# Nanobody design against an ACT domain-containing protein

A binding site built mostly from β-strands poses a mixed chemical problem: a partner has to cover exposed aromatic and aliphatic side chains while accommodating the acids and bases beside them. Here the site belonged to an ACT domain-containing protein from the Bacteroidota/Chlorobiota group, and the binder was a nanobody.

Target sequence: MEKIKELFIVVENKPGSLGELLGHLAKEKINIEAIGLFQDLAKLSVSDIERATKALSAHKYEVETREVLRLELDNKPGTFAVIATRLANAGLNIDYFYGTVGKGQKSAAVIIDVADIDGAMSVLQGIEE

Starting nanobody: EVQLVESGGGLVQPGGSLTLSCAASGFTFSTYAMAWYRQAPGKKRELVAYIDRGGTKAYMKSVKGRFTISRDNAKNSVYLQMNSLRAEDTAVYYCAAINFLSDDVYWGQGTLVTVSS

Predicted structure:
Amino acid sequence: MEKIKELFIVVENKPGSLGELLGHLAKEKINIEAIGLFQDLAKLSVSDIERATKALSAHKYEVETREVLRLELDNKPGTFAVIATRLANAGLNIDYFYGTVGKGQKSAAVIIDVADIDGAMSVLQGIEE
Amino acid sequence: EVQLVESGGGLVQPGGSLTLSCAASGFTFSTYAMAWYRQAPGKKRELVAYIDRGGTKAYMKSVKGRFTISRDNAKNSVYLQMNSLRAEDTAVYYCAAINFLSDDVYWGQGTLVTVSS
Repeated sequence: MEKIKELFIVVENKPGSLGELLGHLAKEKINIEAIGLFQDLAKLSVSDIERATKALSAHKYEVETREVLRLELDNKPGTFAVIATRLANAGLNIDYFYGTVGKGQKSAAVIIDVADIDGAMSVLQGIEE
Repeated sequence: EVQLVESGGGLVQPGGSLTLSCAASGFTFSTYAMAWYRQAPGKKRELVAYIDRGGTKAYMKSVKGRFTISRDNAKNSVYLQMNSLRAEDTAVYYCAAINFLSDDVYWGQGTLVTVSS
């Protein structure tokens, strides 16, 4: 598990706005590893945060970054329930998460927003294996 | 009961300033992301400014550098400082409390901002 930087950007509430933003990343051959969209807020985990930030800023997007926790989890029943329970028992609240399916659908990458990332990493030590 | 009460709207000249306030009750304010949305007549509601529980902020393109969102967790309040106001900023402004896990958004009643000569 690791701390990563997540992009988040306010997108316009009109057709094509998200597609245009994602098109700028595609032109730079930057992979989107995971994406969440909620009420005009786009949250992106990308393969190259520095290049993505530069590309979007060149197109006048207001791009912000923040630290989040990334986990690689077995894609089997109850795996996330264990994580959520451990964090809850330590008094650590999950604010949001999003993810993708790993290769061969045996694992998933999960991005977790939690207020105390270092505390969450300590509580979840060994959870990936 | 969840309540969000906006105040500070009004009529202002182009280039002027306003401070919007939102007082929250009925939930644990410090654990929520907060936002300001606006809706002009005949337009869809749009996200103006966002602040997470840790104070990280985001803005729509057209207001960056002119508007500042802030929060005071001790007062259960979120603010929007609006400077260099333009006619296109005329809208009803809504305070929102966001829970991404439950996909719930709590909305205020809105406060009208009119930018006109």

All structures and binding outcomes came from a computer model, with nothing measured at the bench. Residues were numbered sequentially along each chain, not by an antibody scheme. Each step mutated the working design, the highest-ranked sequence so far, and was compared with it.

## CDR3 contacts and the salt bridge to target Arg66

Step 1 made Val105→Tyr in CDR3, where the valine rested against target Phe38 and Gln39. The variant ranked lower. The model could not place it reliably, so its contacts were unknown; the ring may have been too large for the space.

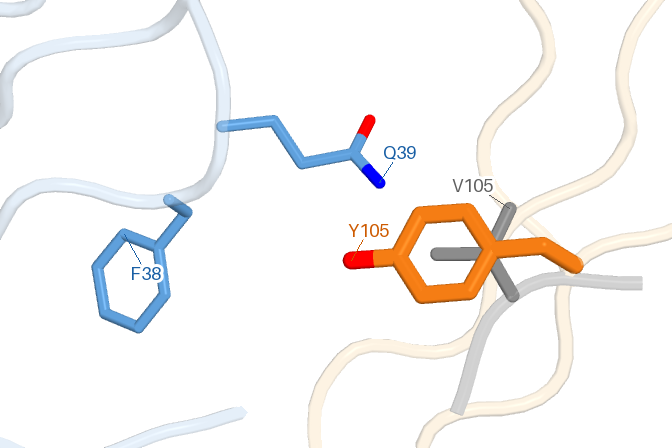
Val105→Tyr beside target Phe38 and Gln39, with the old side chain gray, the new one orange and target residues blue. In every panel, a dashed line is a polar contact in that particular model; a bond that most other predictions lack is treated as absent in the text.

Step 2, Asp52→Arg, changed a CDR2 residue that formed a salt bridge with target Arg66. This was predicted to impair binding, and no dependable complex emerged. Reversing the charge probably turned an attraction into a repulsion.

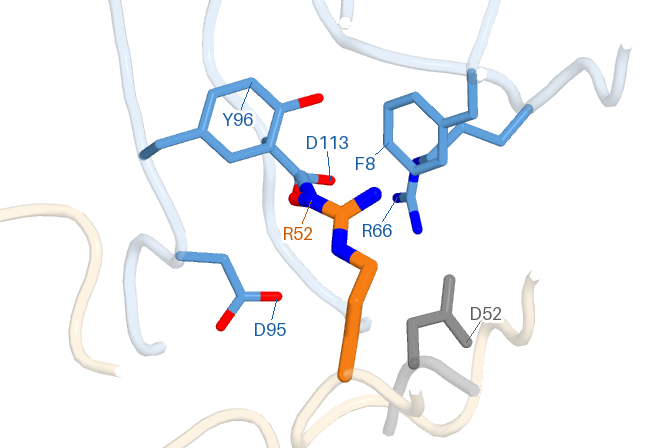
Asp52→Arg with target Phe8, Arg66, Asp95 and Asp113.

Step 3 replaced the same partner of target Arg66 through Asp52→Trp. By the model, this nanobody was less likely to bind, and its placement was again uncertain. Since tryptophan is neutral, losing the salt bridge or adding bulk seemed costly even without repulsion.

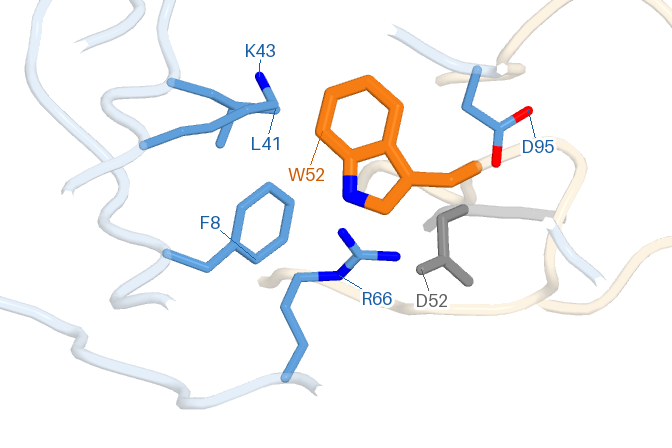
Asp52→Trp with target Phe8, Leu41, Lys43 and Arg66.

Step 4 combined Thr31→Arg in CDR1 with Phe100→Ile in CDR3. The threonine only grazed target Asp95, whereas the phenylalanine lay against target Phe38, Leu41, Lys43 and Tyr96. The pair ranked lower and gave no trustworthy binding geometry. Isoleucine, which branches close to the backbone, may have fitted poorly, but the mutations' effects could not be separated.

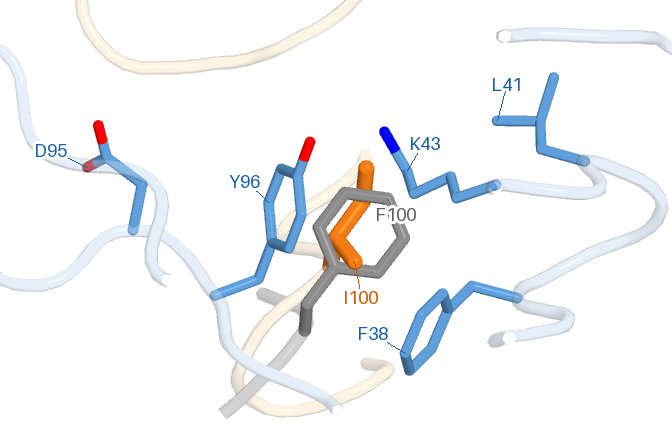
Phe100→Ile among target Phe38, Leu41, Lys43 and Tyr96.

Step 5, Leu101→Val, shortened a CDR3 side chain that touched target Ile94 and Phe97. The ranking was essentially unchanged. Valine kept the Ile94 contact but no longer reached Phe97, suggesting that the extra reach mattered little. The starting nanobody remained the working design.

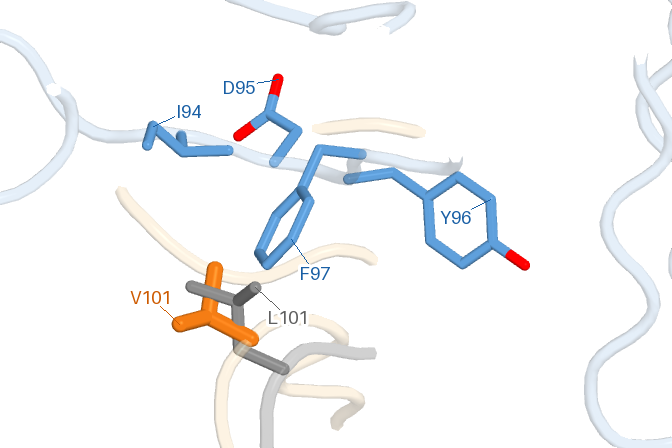
Leu101→Val near target Ile94 and Phe97.

## Around target Phe8 and Phe38

Step 6 made Thr56→Phe in CDR2, where the threonine sat against target Phe8 and Arg66. The mutation was predicted to improve binding and entered the working design. Phenylalanine kept those neighbors and added target Glu64. Its broad ring probably covered Phe8 and the nonpolar stems of the charged residues more fully, apparently outweighing a new approach of binder Asp52 to the like-charged target Asp113.

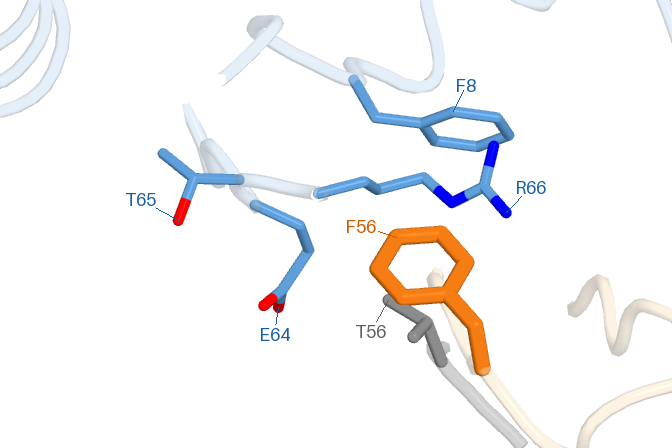
Thr56→Phe with target Phe8, Glu64 and Arg66.

Step 7 paired Ala33→Pro, at a CDR1 position without persistent target contact, with Phe56→Asn, replacing the ring that lay on target Phe8, Glu64 and Arg66. The result was expected to be a weaker binder and was set aside. Asn56 touched only Phe8. In the framework, binder Met60 met target Val10, while binder Lys61 left target Glu62 and moved its hydrogen bond from the backbone of target Lys60 to that of His59. Reduced packing at position 56 was a plausible cause, though proline could also have strained CDR1.

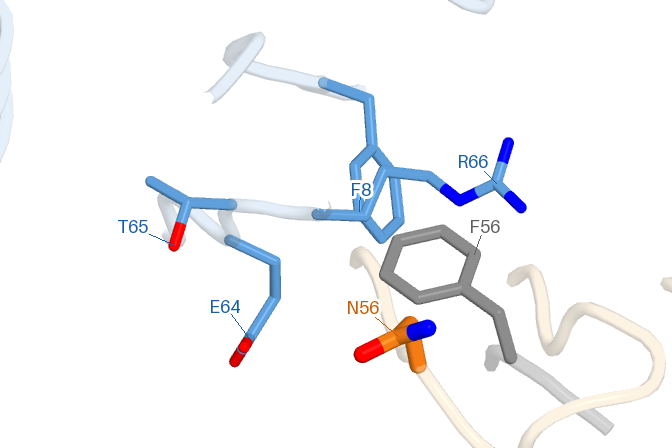
Phe56→Asn with target Phe8, Glu64 and Arg66.

Step 8 was Phe100→Leu, at the CDR3 position then contacting target Phe38, Leu41 and Tyr96. It ranked higher and was carried forward. Leucine retained Phe38 and Tyr96 but lost Leu41, and binder Asp52 no longer sat close to target Asp113. A smaller hydrophobic residue may have let the interface settle more comfortably, easing that repulsion.

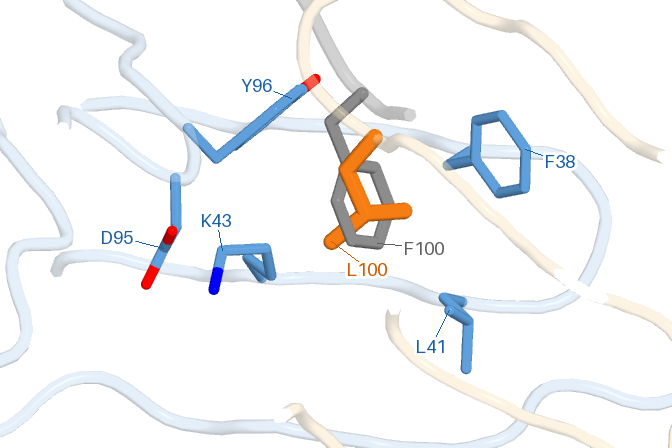
Phe100→Leu among target Phe38, Leu41 and Tyr96.

Step 9, Tyr50→Leu, changed a CDR2 residue that leaned on target Phe8 and Leu41. The model judged this variant far less likely to bind and found no convincing placement for it. Leucine presumably could not reproduce the reach and flat face of the ring. Tyr50 stayed, and the contrast with step 8 showed how much an aromatic-to-leucine exchange depended on its surroundings.

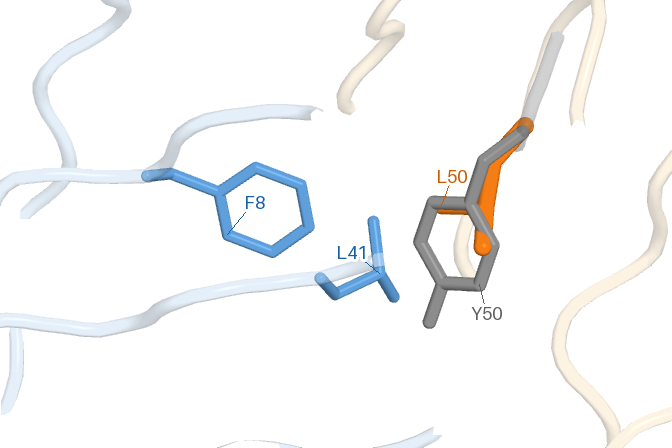
Tyr50→Leu beside target Phe8 and Leu41.

## Around target Arg66 and Asp113

Step 10 joined Asp52→Tyr, at the salt bridge to target Arg66, with Asp103→Gln, at a CDR3 contact with target Phe38. Together they were predicted to impair binding, and neither was kept. Tyr52 packed against target Phe8, Arg66 and Asp113 and hydrogen-bonded to Lys43, Arg66 and Asp113, while Gln103 still touched Phe38. However, binder Lys44 and Arg45 lost their hold on target Asn13. The new interactions may not have repaid that loss and the missing salt bridge, although neither mutation was tested alone.

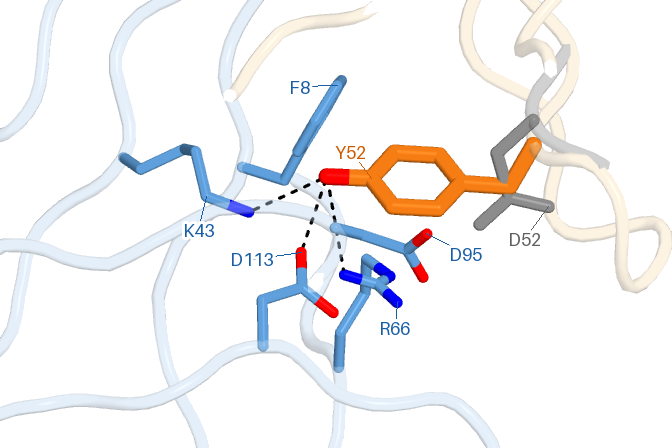
Asp52→Tyr with target Phe8, Lys43, Arg66 and Asp113.

Step 11 brought together Gly54→Arg in CDR2 and Leu100→Met in CDR3. The glycine had no lasting target contact, and the leucine touched target Phe38 and Tyr96. This variant was expected to be a stronger binder and became the working design. Met100 kept those contacts and regained target Leu41. Arg54 formed a salt bridge with target Asp113, hydrogen-bonded to the Glu67 backbone and lay against Ala115, although it also approached the positive Arg66. Methionine's flexible fit, the new contacts at position 54, or both could have been responsible.

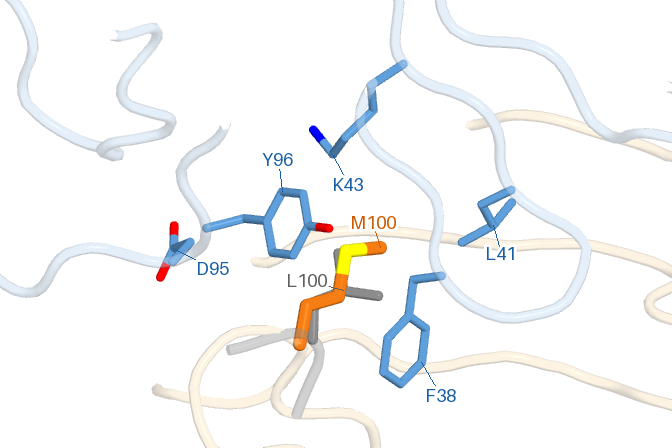
Leu100→Met among target Phe38, Leu41 and Tyr96.

Step 12, Arg54→Thr, replaced the arginine that reached target Glu67, Asp113 and Ala115 and lay near Arg66. Predicted binding stayed about level, and the working design retained Arg54. Threonine touched only Ala115. The arginine's polar interactions therefore seemed to bring little net benefit, perhaps being offset by repulsion from Arg66.

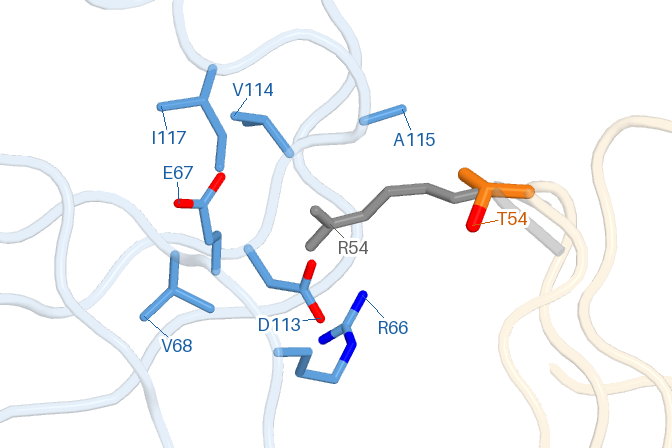
Arg54→Thr with target Arg66, Glu67, Asp113 and Ala115.

## Where CDR2 meets the framework

Step 13 made Lys57→Tyr, at a CDR2 residue that only brushed target Glu64. The variant ranked lower and was dropped. Tyrosine made no consistent target contact, so the contacts explained little, though a longer-range attraction between the lysine and Glu64 may have been lost.

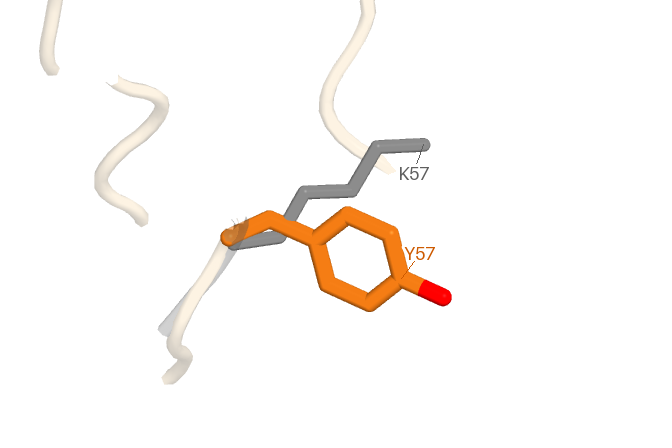
Lys57→Tyr, with no target residue near enough to be drawn.

Step 14, Tyr59→Ile, altered a CDR2 residue in marginal contact with target Val10. A much weaker binder was predicted, so the tyrosine stayed. Ile59 lay against target Glu62. Binder Lys61 shifted onto target Tyr61, giving up Glu62 and its hydrogen bond to the Lys60 backbone, and binder Lys64 lost its salt bridge to target Glu64. The tyrosine may have served mainly to position these framework lysines.

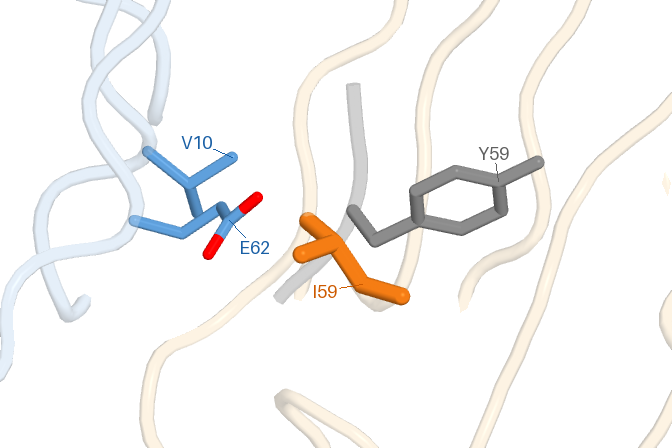
Tyr59→Ile near target Val10 and Glu62.

Step 15 was Ala58→Thr in CDR2, where the alanine's methyl group met target Phe8. By the model, binding became less likely, and the mutation was not adopted. Threonine still touched Phe8, and binder Arg54 gained a hydrogen bond to the backbone of target Val114, but the backbone of binder Arg45 lost its bond to target Asn13. The larger side chain may have nudged the whole nanobody out of position.

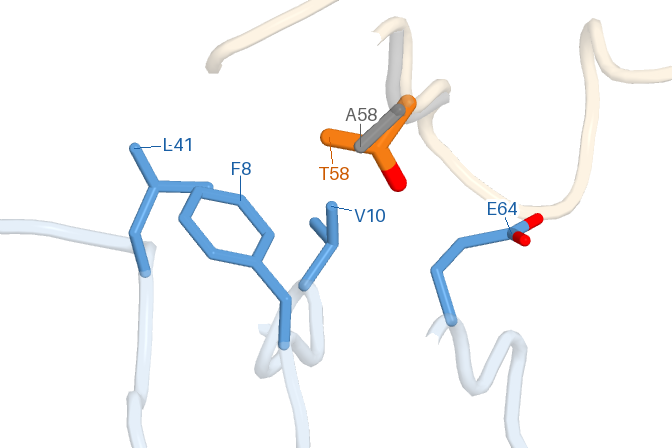
Ala58→Thr with target Phe8, Val10, Leu41 and Glu64.

## The interface as a whole

The best design was the one from step 11, which differed from the start by Gly54→Arg, Thr56→Phe and Phe100→Met. It ranked far higher than the starting nanobody, and its interface was modelled with confidence.

Final nanobody: EVQLVESGGGLVQPGGSLTLSCAASGFTFSTYAMAWYRQAPGKKRELVAYIDRRGFKAYMKSVKGRFTISRDNAKNSVYLQMNSLRAEDTAVYYCAAINMLSDDVYWGQGTLVTVSS

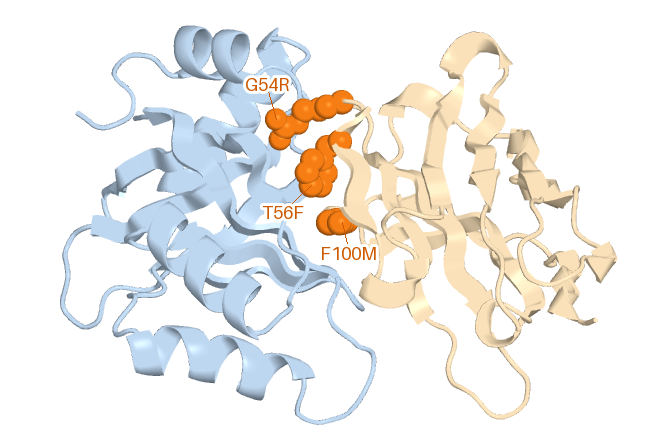
The final complex, with the target pale blue, the binder pale orange and the side chains that differ from the start as orange spheres.

The predictions favored a binder that covered target Phe8 with aromatic rings at positions 50 and 56 and a small alanine at 58. Against target Phe38 and Tyr96, they preferred leucine to phenylalanine at binder position 100, and methionine ranked higher still when introduced together with Arg54. Compact Val105 suited its place beside target Phe38 better than tyrosine. Binder positions 54 and 101 were more tolerant, accepting threonine and valine respectively with little change.

Around this packing, the predictions favored keeping binder Asp52 opposite target Arg66, along with Lys57, Tyr59 and the framework contacts to target Asn13, Lys60, Glu62 and Glu64. They argued against a bulky or positive residue at binder position 52 and added bulk at 58 or 105, and most strongly against trading Tyr50 or Tyr59 for a branched aliphatic side chain.